# Fitting a minibinder to a cyclin-dependent kinase 5 activator

A protein surface that mixes hydrophobic side chains with exposed polar groups poses a double problem: a binder must cover the former while replacing any hydrogen bonds to water that it takes from the latter. The target here, a cyclin-dependent kinase 5 activator 2-like protein from Homosclerophorida sponges, offered such a surface across its helices and an adjoining loop. No binder was made or assayed; all structures and binding effects were predicted.

Target sequence, possibly a single domain: MGATVSLSTTSRSDALSKKNLPASAKKLKRGLAIVSDPLGSIKRWSAKMKQRKAARLQQQQQQQSQRVHTLSSNELMQRFSKSICRQCDSRMKVVPNDIERWIRSVDETLIMQGWQDHEYVSESSLVFMYMMAKATCTESQVSSLQDLKMTVLICLFLGFSYTGNEISYPLKPFLCTADKKLFWDRCMQITLNMSSQMLRLNSDSDYYHTIRQELYSQ

Starting 65-residue minibinder: MLRLFEADISSPRGRRNVQRAFQVELHLLRQSRGDRHPELIDALERAIRARDFGRAEEIAEELVA

Backbone model:
């Protein structure tokens, strides 16, 4: 829109920072600026207020543009699933819908059993799972469809454990084989390798946004 | 395992996040290695409950060695 271009006059719009409004800014509503030249001061004050209004409108438009760029959890699930398929040996014949179905089946089961109040699958949980799956669902580490499914469900289990309502979720919904020991040993192996990143994702917003941007580009 | 030198434990939110991470690690260690070192598992649980994260890190490292 044309207003956007005209309004991109510097976000020097110090308006976002209190220190950009030193003594004069914090005192603007108190009339400090109107002391020495009544008519000139009023005009300069009015121009400042118009600039602030324009800056606020521009910021609002930028926020709306960012919201339009935000993908739904369904779209993010598709990008997550496609990225895993691209990492895997094409001879596995896994398609994104398979991965999505594995994840949603567990999510629905845990809701039905009362372990979660609402769907776990969301932007933040998909970002968490993507960070782990990028490192673990690779051709060198995954040699069969069952290995892939186990690894994806381990990422989901750790996501539930670190960020869900409970810490110790029931194992059975996540099992795709009878070998519980293998599942636990691989959970431990992944955690040994990635626990710092798992913690960082929840505590460092810049790191979170970096991983989020990577997922968004899939 | 969790490495505290990379964690923010200076704030209450940071400490809660670290405690959650150790609680998850305790659960995994109990399932994968609990039979081998039951006294260390119990000591780890006590350290986590007391929020003695330095001690928890030491015990967890011994459990995975």
């Amino acid at each position: 829109m044309g207003a956007t271009v005209s309004l991109s006059t510097t976000s020097r719009s110090d308006a976002l920072s209190k220190k950009n409004l030193p003594a004069s800014a914090k005192k603007l509503k108190r009339g400090l600026a109107i002391v020495s030249d009544p008519l000139g001061s009023i005009k300069r004050w009015s121009a400042k207020m118009k600039q602030r209004k324009a800056a606020r409108l521009q910021q609002q438009q930028q926020q709306q543009s960012q919201r339009v760029h935000t993908l739904s959890s369904n779209e993010l699930m598709q990008r997550f699933s496609k990225s895993i398929c691209r990492q895997c040996d094409s001879r596995m014949k896994v398609v994104p819908n398979d991965i999505e179905r594995w994840i949603r089946s567990v999510d629905e089961t845990l809701i039905m059993q009362g372990w979660q109040d609402h769907e776990y699958v969301s932007e933040s949980s998909l970002v968490f799972m993507y960070m782990m799956a990028k490192a673990t669902c690779t051709e060198s580490q995954v040699s069969s469809l069952q290995d892939l499914k186990m690894t994806v469900l381990i990422c989901l289990f750790l996501g539930f454990s670190y960020t869900g309502n409970e810490i110790s979720y029931p194992l059975k919904p996540f099992l795709c084989t009878a070998d519980k020991k293998l599942f636990w040993d691989r959970c431990m192996q992944i955690t040994l390798n990635m626990s710092s990143q798992m913690l960082r994702l929840n505590s460092d917003s810049d790191y979170y946004h970096t991983i989020r941007q990577e997922l968004y580009s899939q | 395992m969790l490495r505290l030198f990379e964690a923010d434990i200076s704030s209450p939110r940071g400490r809660r996040n670290v405690q959650r991470a150790f609680q998850v690690e305790l659960h995994l260690l109990r399932q994968s290695r609990g039979d081998r070192h039951p006294e260390l598992i119990d000591a780890l649980e006590r350290a986590i409950r007391a929020r003695d994260f330095g001690r928890a890190e030491e015990i967890a490292e011994e459990l995975v060695a």

The binder's second helix supplied most of the interface, assisted by its N-terminal segment and fourth helix. Each mutant was built on the best design so far, called the current lead.

## S32K

Binder S32, in helix 2, grazed target W184, D185 and M188. Against the current lead, S32K was predicted to give a far poorer binder. No reliable pose emerged. Although lysine could in principle pair with target D185, its length may have crowded this spot.

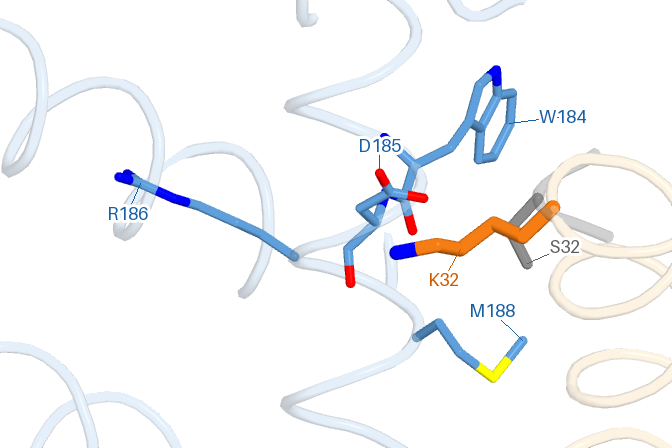
S32K overlaid on the lead's pose near target W184, D185 and M188, with the old side chain gray, the new one orange and target residues blue. Throughout, dashed lines are the polar contacts of just the one model drawn; the text counts only contacts that most of the models share.

## L28F

Binder L28, in helix 2, nestled among target W184, C187, M188 and T191. When L28F was introduced, the modelled complex was much weaker. Its geometry was uncertain, but the rigid ring was probably too large for the space that leucine filled.

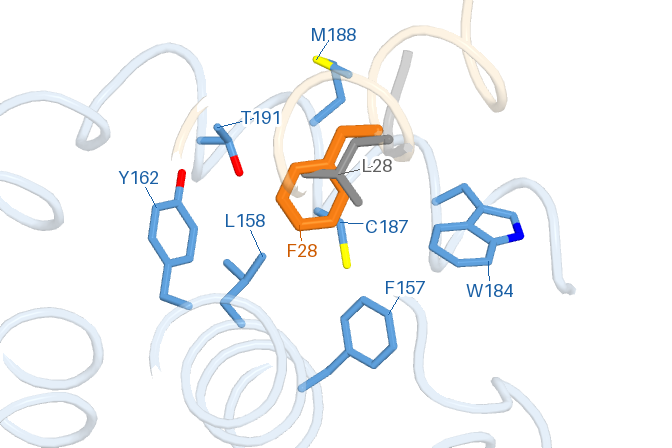
L28F overlaid on the lead's pose among target W184, C187, M188 and T191.

## Q23L

Binder Q23, in helix 2, lay against target I167. With Q23L, the expected result was a large loss of binding. The mutant could not be placed reliably. The old contact did not explain this, since leucine would ordinarily suit an isoleucine neighbor.

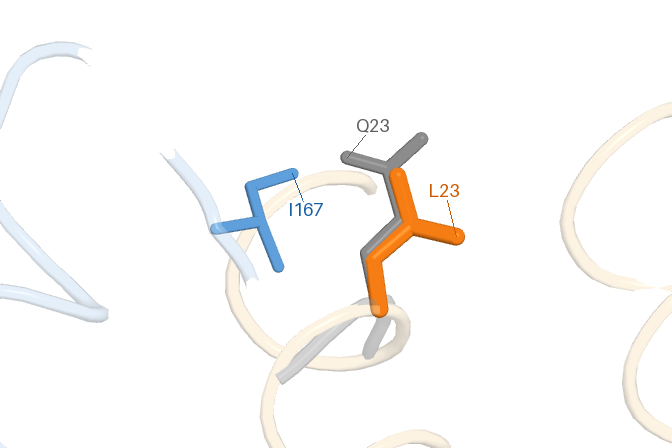
Q23L overlaid on the lead's pose beside target I167.

## R20K

Binder R20, in helix 2, hydrogen-bonded to the backbone of target S161, Y162, G164 and E166 and rested on I167. After R20K, the predicted interface was about as stable as before, and the change was not kept. In a shifted pose, lysine bonded to the backbone of target S161 and G164 and touched Y162 and I167. Another long, positive hydrogen-bond donor could apparently serve here.

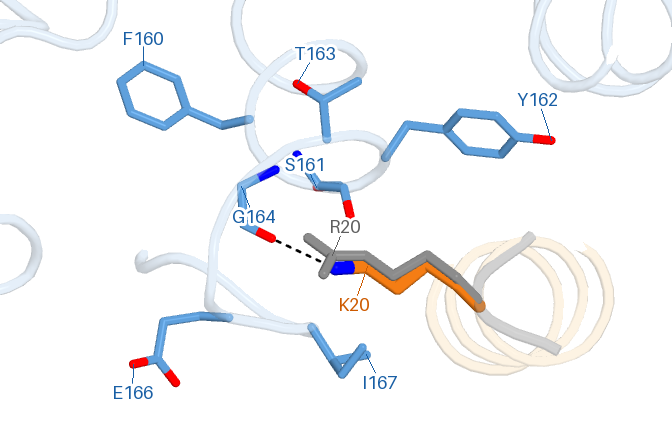
R20K with target S161, Y162, G164, E166 and I167.

## R3Y

Binder R3, in the N-terminal loop, made only glancing contact with target S196. Compared with the current lead, R3Y was predicted to bind far less well. No dependable pose was found, and so slight an original contact offered no explanation.

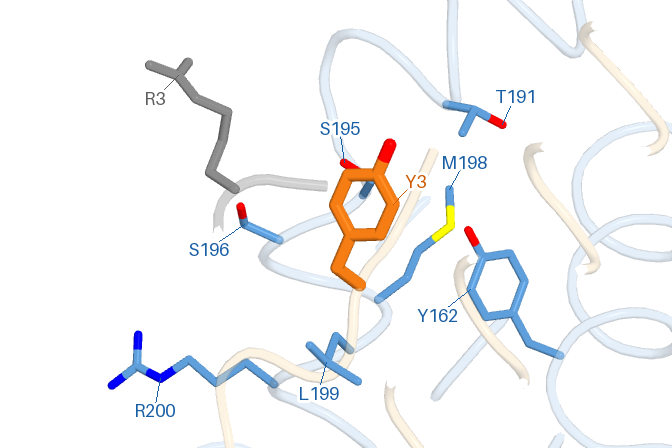
R3Y overlaid on the lead's pose near target S195, S196 and L199.

## L2Q

Binder L2, in the same loop, leaned on target L199 while its backbone hydrogen-bonded to target S195. When L2Q was introduced, the computed complex was far weaker. Its arrangement was unresolved; a polar amide was probably a poor partner for the target's leucine.

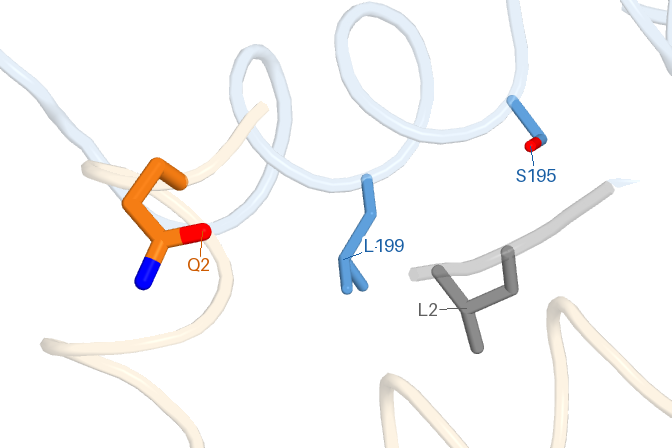
L2Q overlaid on the lead's pose beside target S195 and L199.

## R3V/A7D

Binder R3 skimmed target S196, and binder A7, in helix 1, skimmed target L199. For R3V/A7D, the predicted result was a severe loss of binding. The binder had no well-defined placement. A carboxylate near leucine might have been costly, but neither change was tried alone.

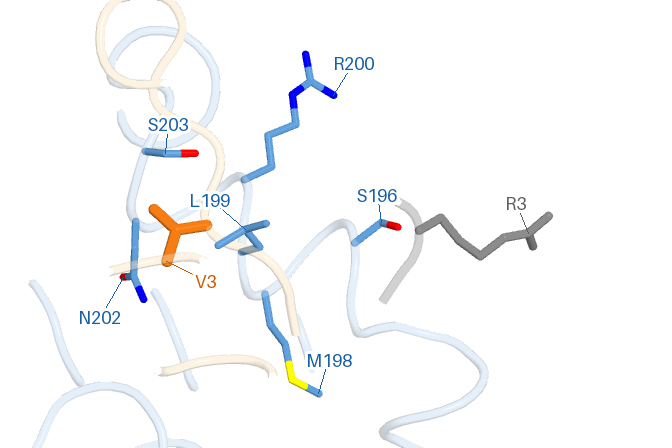
R3V, from R3V/A7D, overlaid on the lead's pose near target S196, L199 and R200.

## R20W

This change put tryptophan in place of the binder arginine that bonded to the backbone around target G164. The modelled interface after R20W was much less stable. No trustworthy pose resulted. Unlike lysine, the bulky, neutral indole presumably could not reproduce arginine's bonding to backbone carbonyls.

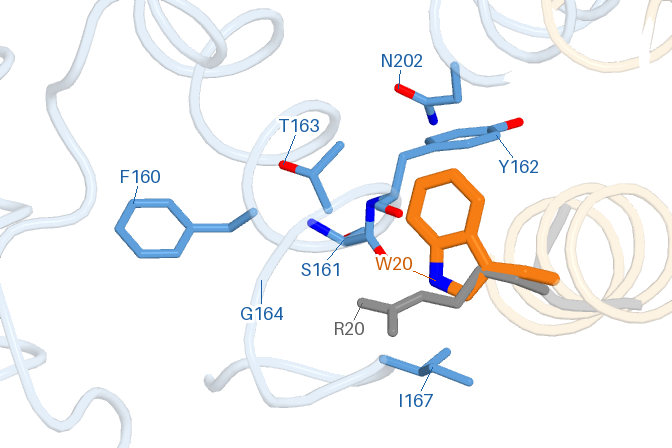
R20W overlaid on the lead's pose near target S161, Y162, G164 and I167.

## Q31R

Binder Q31, in helix 2, rested on target W184. Against the current lead, Q31R was predicted to give a poorer binder. Arginine still lay against the same tryptophan, so the contacts left the decline unexplained.

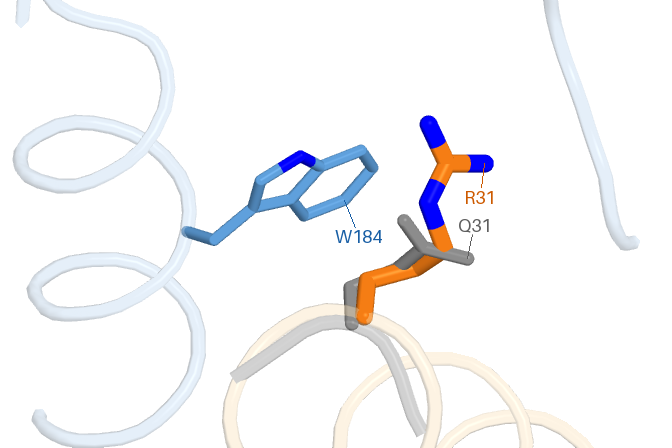
Q31R beside target W184.

## N17R/H27Q

In helix 2, binder N17 brushed target L199, N202 and S203, while binder H27 pressed against target S168 and W184. When N17R/H27Q was introduced, the predicted complex was much weaker. New contacts could not be assigned. Losing histidine's ring beside tryptophan may have mattered, although the added arginine could equally have been responsible.

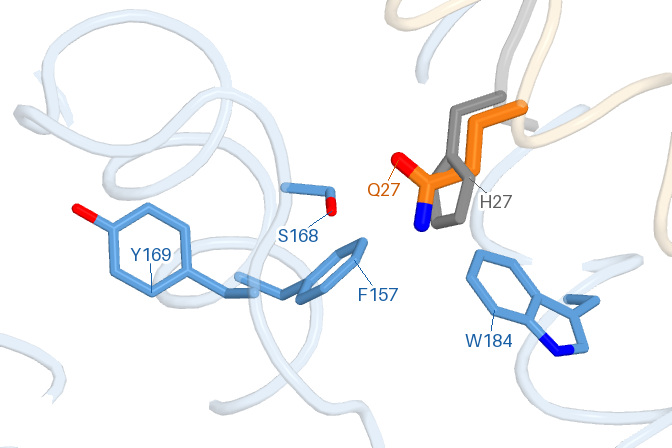
H27Q, from N17R/H27Q, with target F157, S168, Y169 and W184.

## R3Y/Q31F

Binder R3 lay at the edge of target S196, and binder Q31 against target W184. With R3Y/Q31F, the expected result was a large loss of binding. The pose was indeterminate. Because R3Y alone had already fared very badly, this showed only that phenylalanine did not rescue it.

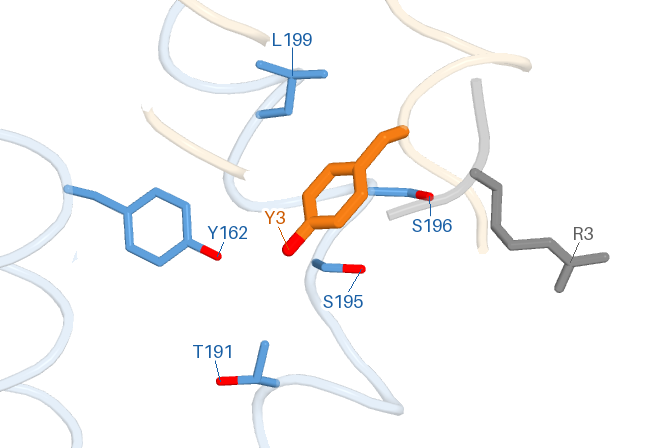
R3Y, from R3Y/Q31F, overlaid on the lead's pose near target S195, S196 and L199.

## M1N

Binder M1 covered target L192, and its backbone hydrogen-bonded to target L192 and S195. After M1N, the computed interface was roughly as stable as before, and methionine was retained. The mutant's pose shifted: N1 had no lasting contact, and binder L2 lost its hold on target S195 and L199. Binder A21 now met target L199, perhaps compensating, although binder R36 approached the like-charged target K181.

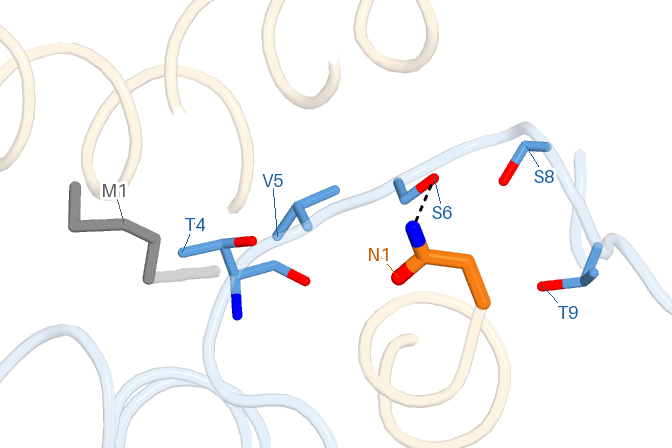
M1N near target T4, V5 and S6, with the old binder overlaid on the new pose.

## M1Q/N17Q

Binder M1 engaged target L192 and S195, whereas binder N17 scarcely reached target L199, N202 and S203. Relative to the current lead, M1Q/N17Q was predicted to be a far poorer binder. No credible pose emerged. The tolerance of M1N suggested that losing methionine was not the whole reason, but the two effects could not be separated.

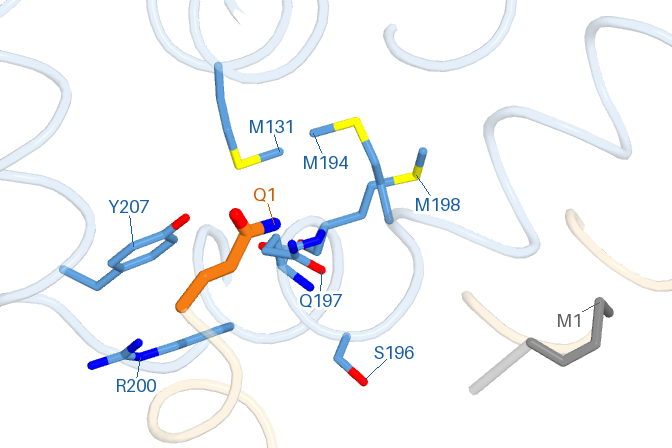
M1Q, from M1Q/N17Q, overlaid on the lead's pose near target M194, S196 and Q197.

## A7G/L28I

Binder A7 grazed target L199, and binder L28 sat among target W184, C187, M188 and T191. When A7G/L28I was introduced, the modelled complex was tighter, and this mutant became the current lead.

G7 made no persistent contact, while I28 kept leucine's partners. Elsewhere, binder A21 gained packing against target Y162, and binder S32 settled against target W184 and hydrogen-bonded to D185. Isoleucine has leucine's volume but branches closer to the backbone, which may have seated helix 2 better. Glycine might also have allowed the adjustment, so the credit belonged to the pair.

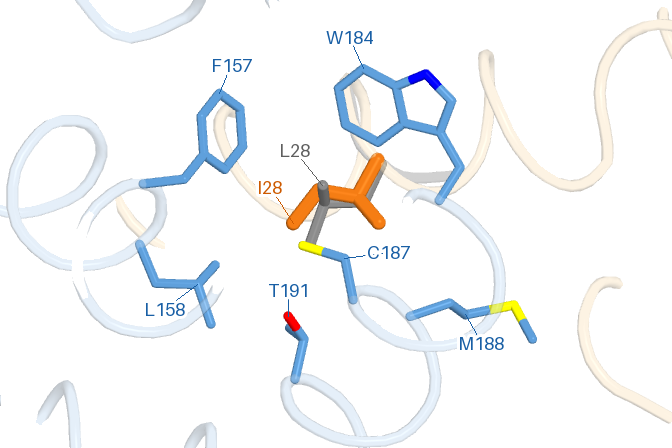
L28I, from A7G/L28I, among target W184, C187, M188 and T191.

## R20L/V64G

In the new lead, binder R20 kept its bonds to the target backbone and leaned on Y162; binder V64, in helix 4, covered target M188 and L192. For R20L/V64G, the predicted result was a steep loss of binding. No pose was convincing. Leucine's side chain cannot donate hydrogen bonds and glycine offers none of valine's bulk, so either change could have done the damage.

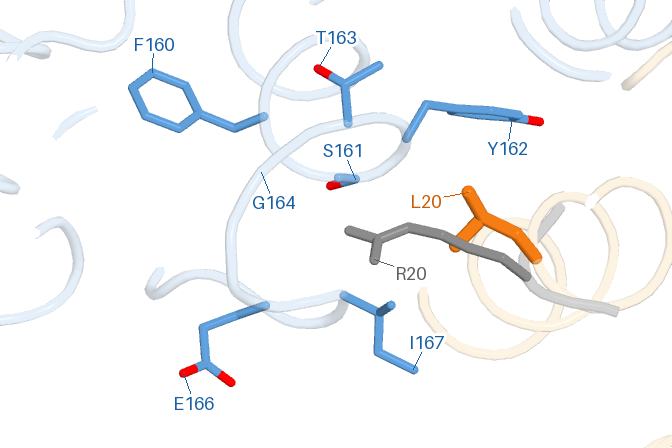
R20L, from R20L/V64G, overlaid on the lead's pose near target S161, Y162, G164 and E166.

## V24L/I28S

Binder V24 lay against target S161 and Y162, one helical turn from binder I28 and its target partners W184, C187, M188 and T191. The computed interface after V24L/I28S was far less stable. Its geometry remained unclear. Serine probably left a hydrophobic space unfilled, and the larger leucine may have added crowding.

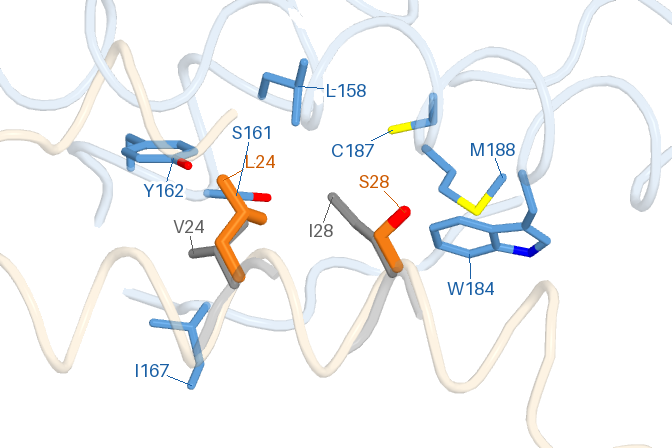
V24L/I28S overlaid on the lead's pose near target S161, Y162, W184 and M188.

## N17L

Binder N17 now made only faint contact with target L199 and N202. Against the current lead, N17L was predicted to give a better binder, and it was carried forward.

In a shifted pose, leucine packed against target N202 and S203, and binder R13 hydrogen-bonded to the backbone of target N202. Binder R33 lost a salt bridge with target D185 but also escaped the like charge of target K181. Leucine sheds water more cheaply than asparagine, which may have let this end of helix 2 pack closely. The polar arginine and glutamine had fared badly here, though only alongside other changes.

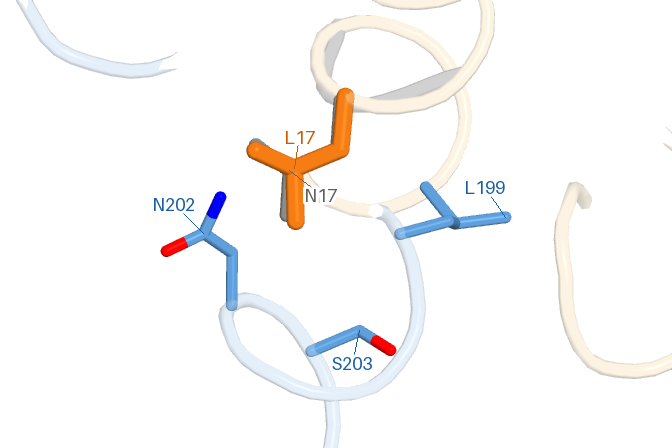
N17L near target L199, N202 and S203, with the old binder overlaid on the new pose.

## Q23Y

Binder Q23 still rested on target I167. When Q23Y was introduced, predicted binding was little different, and the current lead stood. Tyrosine kept that contact as the pose shifted. Binder H27 left target S168, and binder S32 traded its hydrogen bond with target D185 for one to the backbone of W184. Tyrosine and glutamine both have polar tips, possibly explaining the contrast with Q23L, although that change was made in an earlier lead.

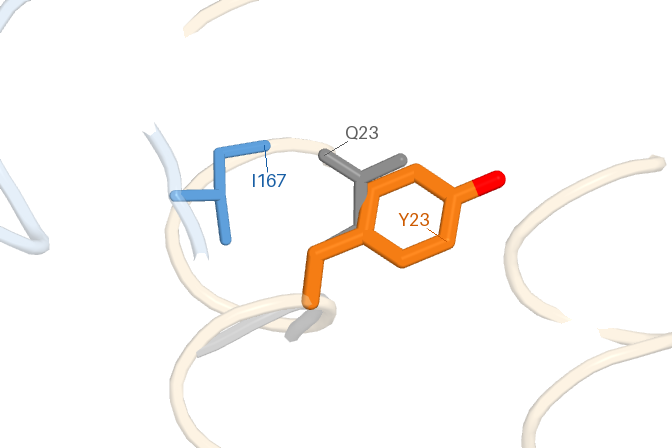
Q23Y beside target I167.

## What the target asks of a binder

The best design was A7G/N17L/L28I, which had a confidently modelled interface and was predicted to bind far better than the start.

Final sequence: MLRLFEGDISSPRGRRLVQRAFQVELHILRQSRGDRHPELIDALERAIRARDFGRAEEIAEELVA

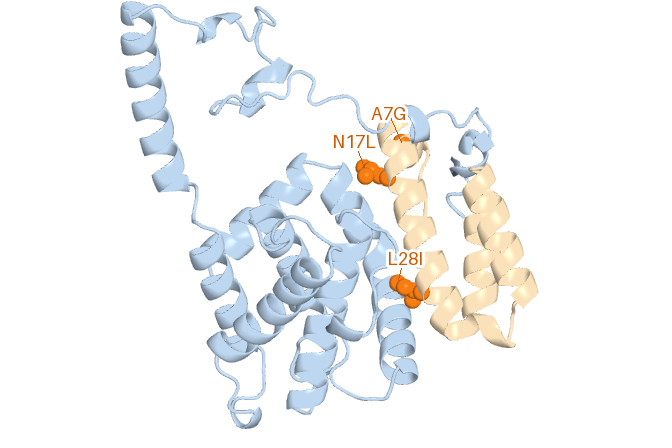
The final complex, with the target pale blue, the binder pale orange and side chains that differ from the start as orange spheres.

The predictions favored a helix that matched different chemistry along its length. Binder position 20 called for a long, positive donor, arginine or lysine, facing the target backbone around S161 and G164. Position 28 suited a leucine-sized aliphatic group against target W184, C187, M188 and T191, with isoleucine doing best in company with G7. At position 17, leucine extended the packing to target N202 and S203.

Around these, the predictions favored retaining a small serine at binder position 32, leucine at 2, arginine at 3, glutamine at 31, and glutamine or tyrosine at 23. Binder V24, H27 and V64 also supplied packing, but were never changed alone. The choices to avoid, on this computed evidence, were bulky rings at 3, 20 or 28, long positive side chains at 31 or 32, a polar amide at 2 and leucine at 23. Size and shape appeared to matter as much as hydrophobicity.